Recognition of a Mesorhizobium death-on-curing toxin by a minibinder

The target was a toxin of the death-on-curing family, from a type II toxin-antitoxin system in an unclassified Mesorhizobium. The sequence used may represent one domain of the protein.

Target sequence: MSEPIWLNSQDIIEINKLVVAEKGENHALVLRDNLDGAVARARQVHAYESQDMLDLAVALMVAVARAHVFEQGNKRTGFIAADVFLKANGYHLTEDWDYLASLLIEVVEHRAQEHDLIDALEVFIEPFT

Starting sequence of the 88-residue binder: MTPREMLEKVIEKAGSDEAVEKLIEKDKNAIIKAVRELGKEGEDPELVTKALKVLERVSPKYGRVLLAMFSFYAAASDEEKESRYDKL

The two are predicted to dock like this:
């Protein structure tokens, strides 16, 4: 009833294929166990920390972006995974991927916090009507 | 309504927190778009900053996020203003 629609590891693999193909880069999954762990992060947050959809989306985004499980496109894969997760769960981004992408880079590089991403998403997201 | 006109409307309502709150509820995305466009164009930074201070006073998270977005676009080089997603 209130259970999120989850992405699995195969969904993340397919996303990486698409994002690297867009830039002529190589799709290579180099750390499968780490991918499974990254994907599981959002379920762990849901079970033990927060059921807020934005918390879950950012947990998935950052976990995939940092996991280094693909040869190329890890940050892009994490970003698109969160976008897909939010859409599957009834929300869409209205604006401004460029600023959000920059903020993700800063979070991955530990120059910004995950709550900065959560706060920005709260401003830029709308429920589907 | 132009980006400038949207932000002038925010400033016109500044004397009433309730009026600004209602404007945010009604025109949330139009305000976001206006801040982004003026930030990218480098136009009217005093107008944008004044409007953002009113927004932040009334809705702190909304104003703070929009100020950060504006600062990003106002400071970015032409190369950086192109899609950041493509550079992830």
């Amino acid at each position: 009833m209130s259970e999120p629609i989850w992405l699995n590891s195969q969904d993340i693999i397919e996303i990486n294929k698409l994002v690297v193909a867009e830039k002529g880069e190589n799709h290579a999954l180099v750390l499968r166990d780490n991918l499974d762990g990254a994907v599981a992060r959002a379920r762990q947050v849901h079970a033990y920390e927060s059921q807020d959809m934005l918390d879950l989306a950012v947990a998935l985004m950052v976990a995939v972006a940092r996991a280094h499980v693909f040869e190329q496109g890890n940050k892009r894969t994490g970003f698109i995974a969160a976008d897909v997760f939010l859409k599957a769960n009834g929300y869409h981004l209205t604006e401004d991927w460029d600023y959000l992408a920059s903020l993700l880079i800063e979070v991955v590089e530990h120059r910004a916090q995950e709550h900065d991403l959560i706060d920005a998403l709260e401003v830029f997201i709308e429920p589907f009507t | 309504m132009t980006p400038r006109e949207m932000l002038e409307k925010v400033i016109e309502k500044a004397g009433s927190d309730e009026a600004v709150e209602k404007l945010i509820e009604k025109d949330k995305n139009a305000i976001i778009k206006a801040v982004r466009e003026l930030g990218k164009e480098g136009e009217d930074p005093e107008l944008v900053t004044k409007a953002l201070k009113v927004l932040e006073r009334v809705s702190p998270k909304y104003g703070r996020v929009l100020l950060a977005m504006f600062s990003f676009y106002a400071a970015a080089s032409d190369e950086e203003k192109e899609s950041r997603y493509d550079k992830l």

The site was largely helical. It ran from a pocket lined by the target's Lys75, Arg76, Phe79 and Ile105, past Asp96, Asp98 and Tyr99, to a patch where Val123 and Phe124 adjoined the acidic Asp119 and Glu122. All structures and outcomes described here were model predictions, unverified by experiment. Mutations were made in the binder, and each design was compared with the parent sequence, the best obtained up to that point.

1. Arg64Gly + Glu82Ala altered a helix 4 arginine with no persistent target contact and a loop glutamate that grazed the target's Asp98. The design ranked far worse, and the model could not place it reliably. Lost contacts hardly explained this, although glycine may have destabilized the helix.

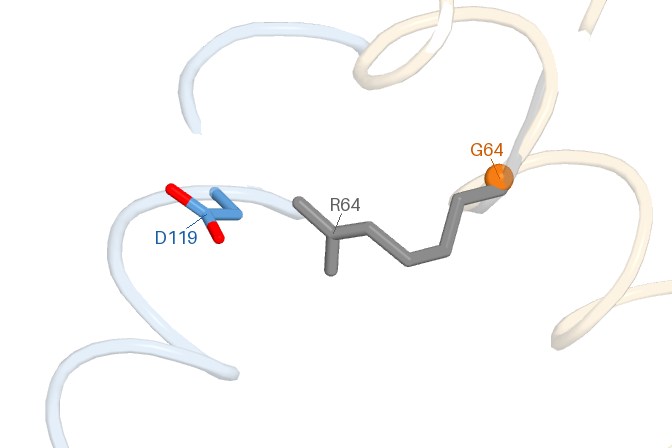
Arg64Gly overlaid on the parent complex near target Asp119, with the old side chain gray, the new one orange and target residues blue. Each close-up shows one of several predicted models, with close polar atoms joined by dashes; the text counts only contacts that most of the models share.

2. Val65Ala + Glu82Arg shortened a helix 4 residue that lay against the target's Asp119, Ala120, Val123 and Phe124, and reversed the charge beside Asp98. The pair was predicted to weaken binding greatly. Ala65 reached only Val123, while Arg82 stayed peripheral. Binder Leu66 now met Phe124, but probably could not make up for the lost packing.

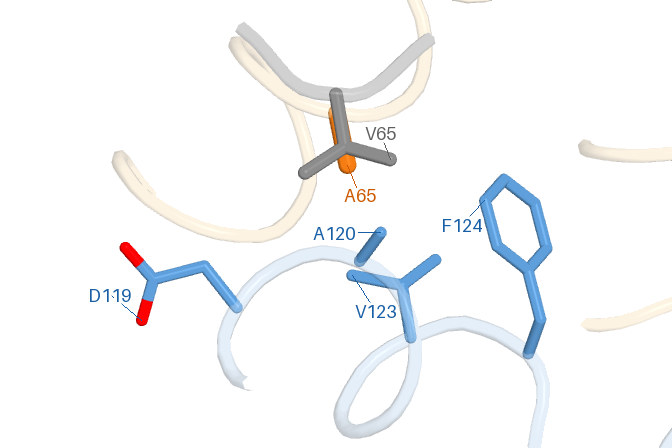
Val65Ala with target Asp119, Ala120, Val123 and Phe124.

3. In Ile32Phe + Lys61Arg, the helix 2 isoleucine had rested on the target's Glu95 and Phe124, and the helix 4 lysine had formed salt bridges with Asp119 and Glu122. The result was computed to be highly unfavorable. No dependable binding arrangement emerged. Since charge was preserved, the bulk or shape of either new side chain may have been responsible.

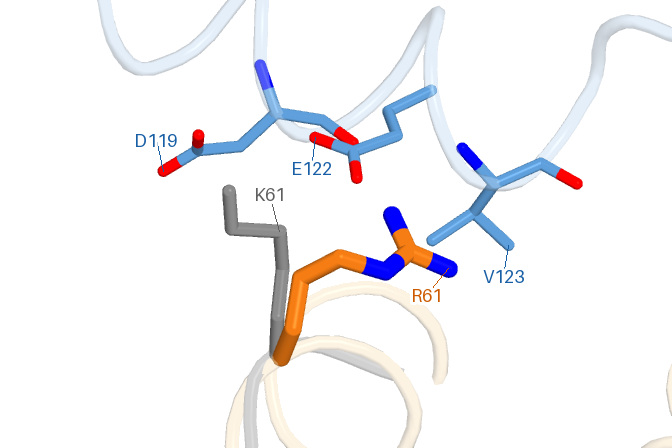
Lys61Arg overlaid on the parent complex with target Asp119, Glu122 and Val123.

4. Arg36Asn + Val65Ile replaced the helix 2 arginine that paired with the target's Glu95 and touched Asp96, along with the valine on the Val123 patch. This design ranked far below the parent sequence. Asn36 now met the target's Leu18, and Ile65 met Ile5 and Leu7, away from the original site. Losing the salt bridge or crowding the patch could have displaced the binder.

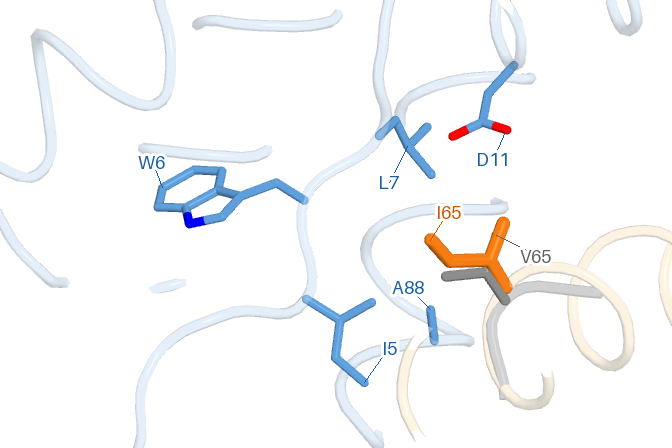
Val65Ile in the variant's arrangement, with the old binder overlaid, near target Ile5, Trp6 and Leu7.

5. Lys26Arg + Arg84Asp changed a helix 2 lysine without lasting target contacts and a loop arginine that touched the target's Asp98 and Ser102, hydrogen bonding to Asp98 through its backbone. The design ranked better and became the parent sequence. Arg26 remained free, and Asp84 kept the arginine's contacts. Elsewhere, binder Lys40 gained a salt bridge to Asp96, and binder Tyr73 settled against Asp98 and Tyr99. An acid beside Asp98 offered no obvious advantage, so the benefit may have been indirect.

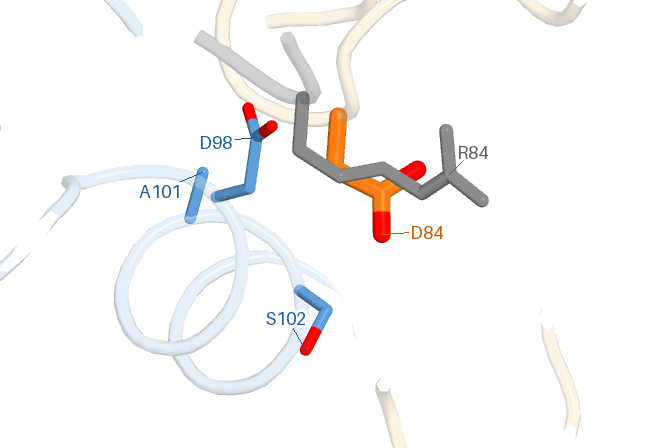
Arg84Asp with target Asp98, Ala101 and Ser102.

6. Lys61Arg + Leu66Ala involved the lysine paired with the target's Asp119 and Glu122 and a helix 4 leucine that skimmed Val123 and Phe124. A large loss of binding strength was predicted, and the binder's position became uncertain. Arginine had now accompanied two such results, suggesting that positive charge alone was insufficient at position 61, although neither design isolated it.

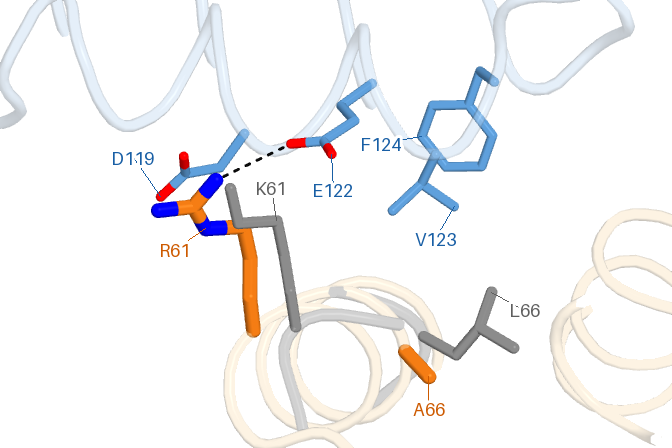
Lys61Arg + Leu66Ala with target Asp119, Glu122, Val123 and Phe124.

7. Phe72Met + Ser83Leu exchanged a helix 4 ring lying on the target's Asp98, Tyr99 and Ser102, and a loop serine hydrogen bonded to Asp98. The combination was computed to be favorable and was carried forward in the new parent sequence. Met72 retained Tyr99 and Ser102, while Leu83 covered both of these and Asp98. Binder Tyr85 gained contact with Ala101, although the Lys40 salt bridge disappeared and Asp84 sat close to the like-charged Asp98. Flexible methionine and nonpolar leucine probably fitted together well around Tyr99, but their contributions could not be separated.

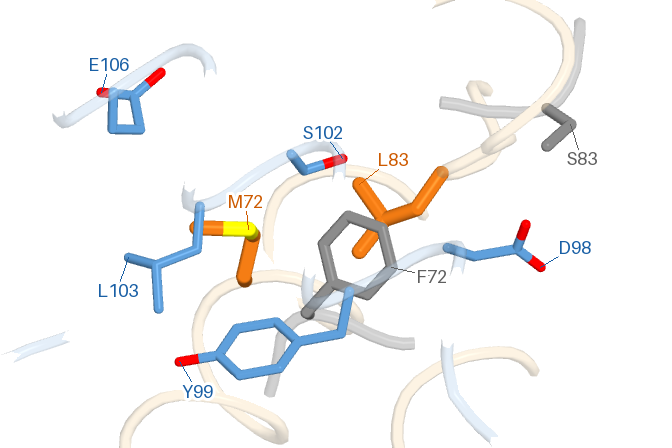
Phe72Met + Ser83Leu with target Asp98, Tyr99 and Ser102.

8. Ala68Asn + Asp78Glu modified two helix 4 residues, the first just brushing the target's Tyr99 and the second making no regular contact. The ranking was essentially unchanged, and the parent sequence was retained. Asn68 likewise only brushed Tyr99, and Glu78 stayed clear of the target. Their marginal locations probably explained the tolerance.

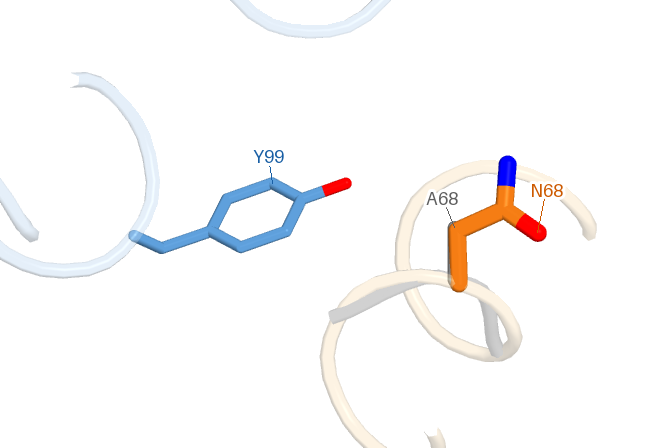
Ala68Asn beside target Tyr99.

9. Neither residue replaced in Ser16Asp + Lys33Arg, one in a loop and the other in helix 2, had consistently touched the target. The pair was computed to be about neutral and was not kept. Asp16 made no lasting contact, but Arg33 formed a salt bridge with the target's Glu95, which binder Asn29 also reached. An exposed ion pair may gain little over the hydration it replaces.

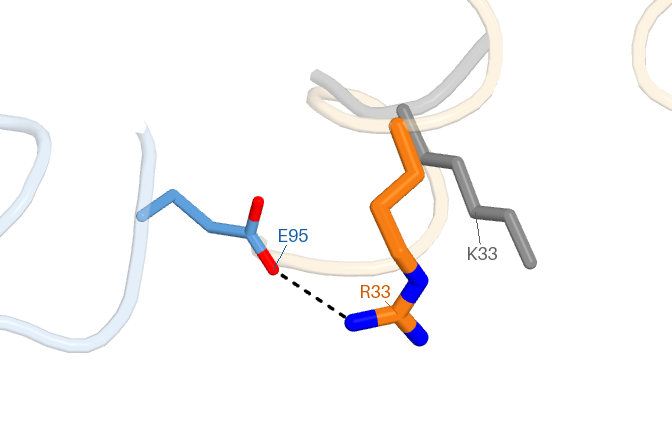
Lys33Arg with target Glu95.

10. Ala68Asn + Lys87Leu combined the mutation near the target's Tyr99 with replacement of a tail lysine that lightly touched the target's Lys23. The design ranked worse. Asn68 remained marginal, Leu87 grazed the target's Lys75, and binder Leu88 lost its backbone hydrogen bond to Arg76. Because Ala68Asn had been tolerated in design 8, a disturbance of the tail by Leu87 was the likelier cause.

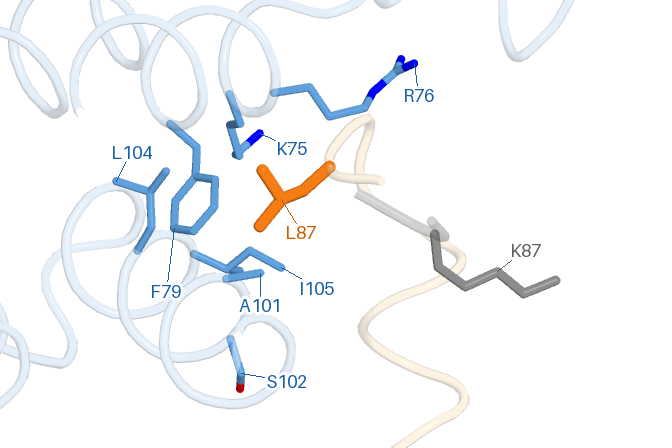
Lys87Leu in the variant's arrangement, with the old binder overlaid, near target Lys75, Arg76 and Phe79.

11. Lys28Glu + Asp84Asn altered the helix 2 lysine that hydrogen bonded to the backbone of the target's Val123 and the aspartate beside Asp98. Binding was predicted to weaken sharply. Asn84 hydrogen bonded to Asp98 and touched Ala101 and Ser102, but the binder sat differently, with Glu28 against the target's Leu18. Glutamate cannot donate lysine's hydrogen bond, a loss that may have outweighed any relief of repulsion at position 84.

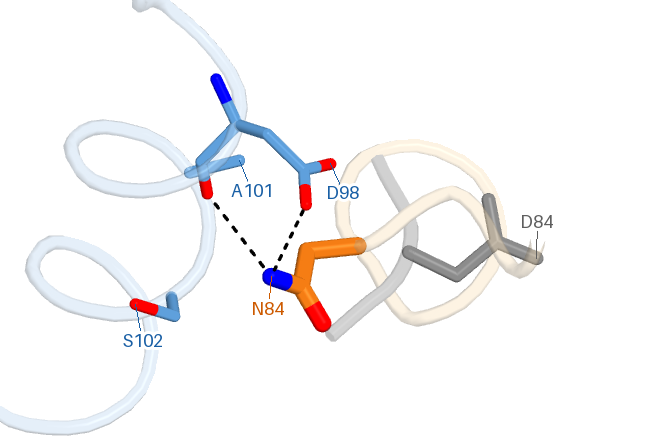
Asp84Asn with target Asp98, Ala101 and Ser102.

12. Met69Trp + Leu83Arg replaced a helix 4 methionine spanning the target's Tyr99 and Phe124, and the leucine covering Asp98, Tyr99 and Ser102. These mutations were computed to be very unfavorable, leaving no well-defined complex. Tryptophan may have been too bulky between the aromatic rings, or arginine too polar for the leucine's place.

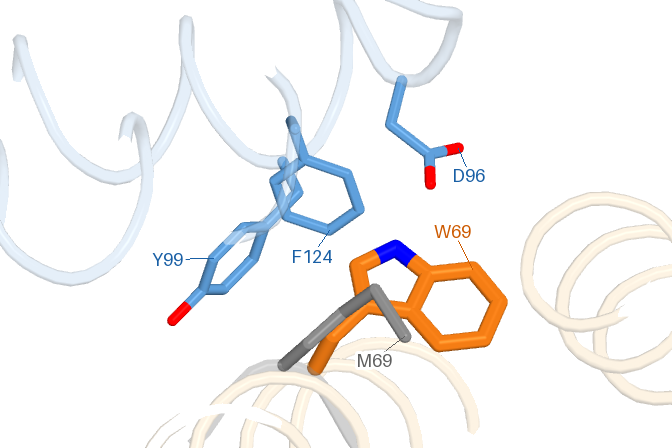
Met69Trp with target Asp96, Tyr99 and Phe124.

13. Asp84His + Leu88Ile changed the acid near the target's Asp98 and the terminal leucine, which contacted Lys75, Arg76, Phe79, Ala101 and Ile105. The design ranked much worse. Ile88 kept those partners, and His84 touched Asp98 and Ser102, with a backbone hydrogen bond to the former. However, binder Tyr73 and Leu83 both left Tyr99, and Leu83 also left Ser102. Either mutation may have shifted the loop and loosened this central packing.

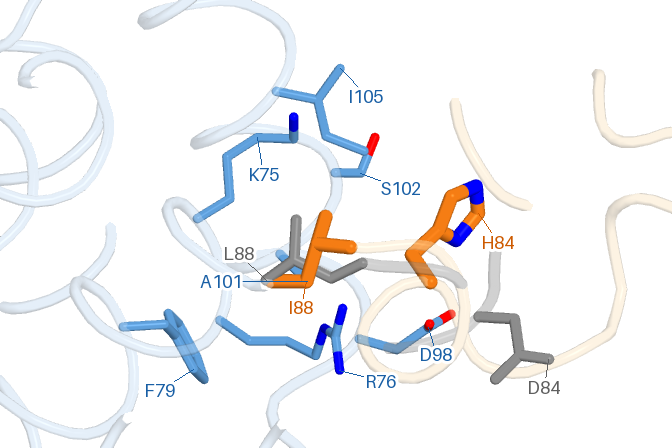
Asp84His + Leu88Ile with target Lys75, Arg76, Phe79, Asp98 and Ile105.

14. Met72Tyr + Leu83Val revisited the two residues that shared the target's Tyr99 and Ser102. The exchange was predicted to weaken binding. Tyr72 touched both, as well as Asp98, but Val83 reached only Asp98. Binder Arg36 also lost its salt bridge, which in the parent sequence was to Asp96, and binder Asp86 approached the target's like-charged Glu25. A larger ring apparently did not compensate for the shorter loop side chain.

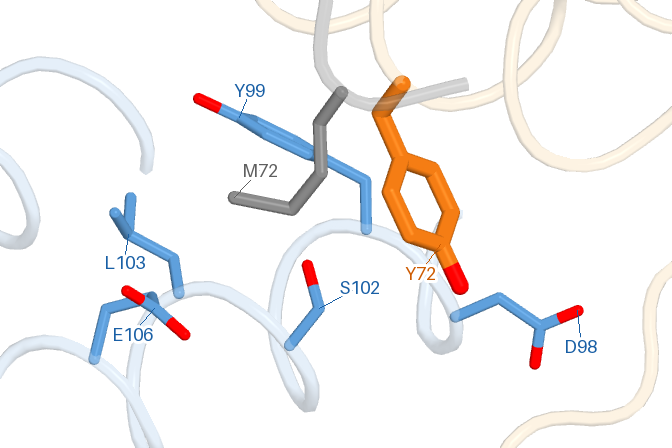
Met72Tyr with target Asp98, Tyr99 and Ser102.

15. Lys61Phe + Leu83Ala removed the charge facing the target's Asp119 and Glu122 and trimmed the leucine on Tyr99. The ranking fell steeply, and no binding mode could be assigned with confidence. Phenylalanine cannot form salt bridges and alanine offers little packing surface, so two separate regions probably suffered.

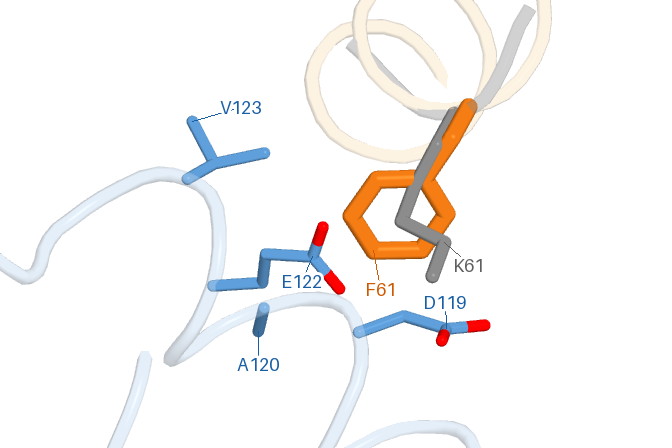
Lys61Phe overlaid on the parent complex with target Asp119, Glu122 and Val123.

16. In Arg36Asn + Met72Tyr, the arginine had paired with the target's Asp96, and the methionine had rested on Tyr99 and Ser102. The computed effect was strongly unfavorable, and the model did not settle on a placement. Met72Tyr had accompanied a smaller decline in design 14, whereas both designs containing Arg36Asn fell far, pointing tentatively to a need for the long cationic side chain.

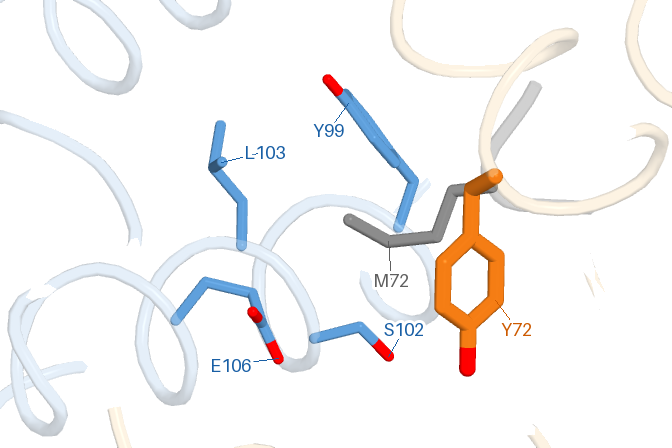
Met72Tyr overlaid on the parent complex with target Tyr99 and Ser102.

17. Lys28Gln + Lys61Ala replaced the lysines that engaged the target's Val123 backbone and its Asp119 and Glu122 side chains, respectively. Much weaker binding was predicted, with no trustworthy docking geometry. Although glutamine can donate hydrogen bonds, removing both positive charges probably left this acidic end of the site poorly complemented.

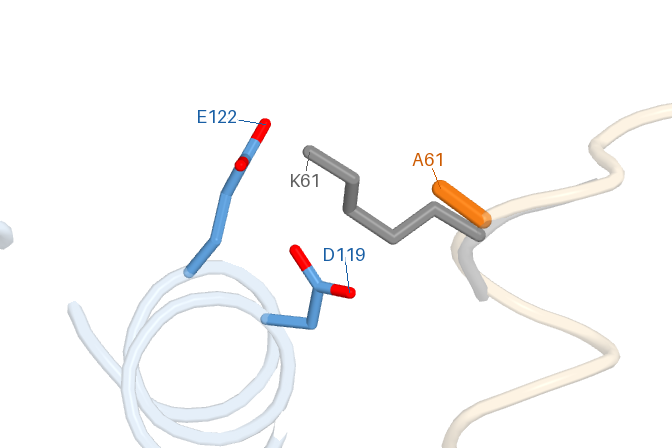
Lys61Ala overlaid on the parent complex with target Asp119 and Glu122.

18. Met69Val + Lys87Val changed the methionine spanning the target's Tyr99 and Phe124 and the tail lysine at the fringe of Lys23. This design ranked far worse, and its orientation on the target was unresolved. Valine may have been too short to reach both rings, although a nonpolar residue at position 87 had also accompanied a decline in design 10.

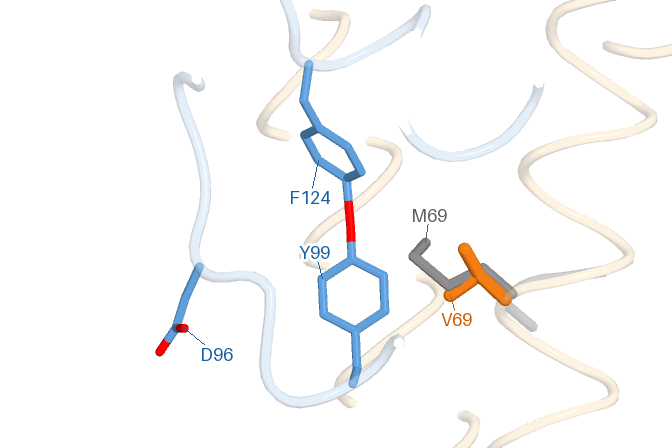
Met69Val with target Asp96, Tyr99 and Phe124.

The best sequence overall was design 7, which carried Lys26Arg + Phe72Met + Ser83Leu + Arg84Asp. It ranked far better than the starting binder, and its interface was predicted with confidence.

Final sequence: MTPREMLEKVIEKAGSDEAVEKLIERDKNAIIKAVRELGKEGEDPELVTKALKVLERVSPKYGRVLLAMFSMYAAASDEEKELDYDKL

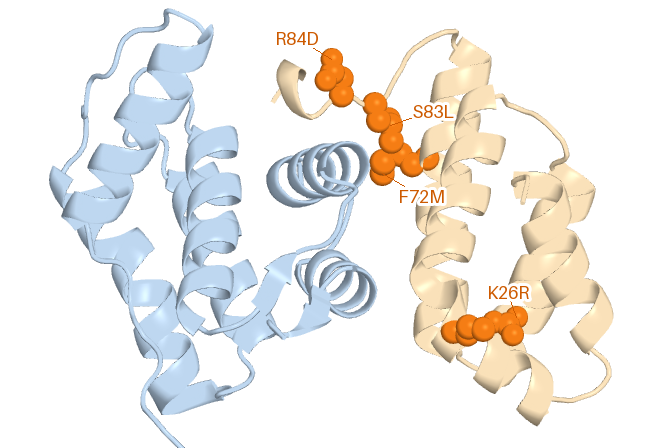
The final complex, with the target pale blue, the binder pale orange and side chains that differ from the start as orange spheres.

Because mutations came in pairs, the preferences of individual positions remained inferences. The predictions favored a nonpolar center of closely matched size. Binder Ile32, Tyr62 and Val65 covered the target's Val123, Met69 spanned Tyr99 and Phe124, and Met72, Tyr73 and Leu83 gathered around Tyr99. In the binder's tail, Tyr85 and Leu88 lay against the target's Arg76, Phe79 and Ala101, with Leu88 also hydrogen bonding through its backbone.

Around this center, the predictions favored cationic side chains in the binder: Lys61 for the target's Asp119 and Glu122, Arg36 for Asp96, and Lys28 for the Val123 backbone. Aspartate was acceptable at binder position 84 despite the neighboring acid, while an extra salt bridge from position 33 brought no evident gain. On this computed evidence, the changes to avoid were replacing those three cationic residues, even Lys61 with arginine, resizing Val65 or Met69, shortening or charging Leu83, and making Lys87 nonpolar.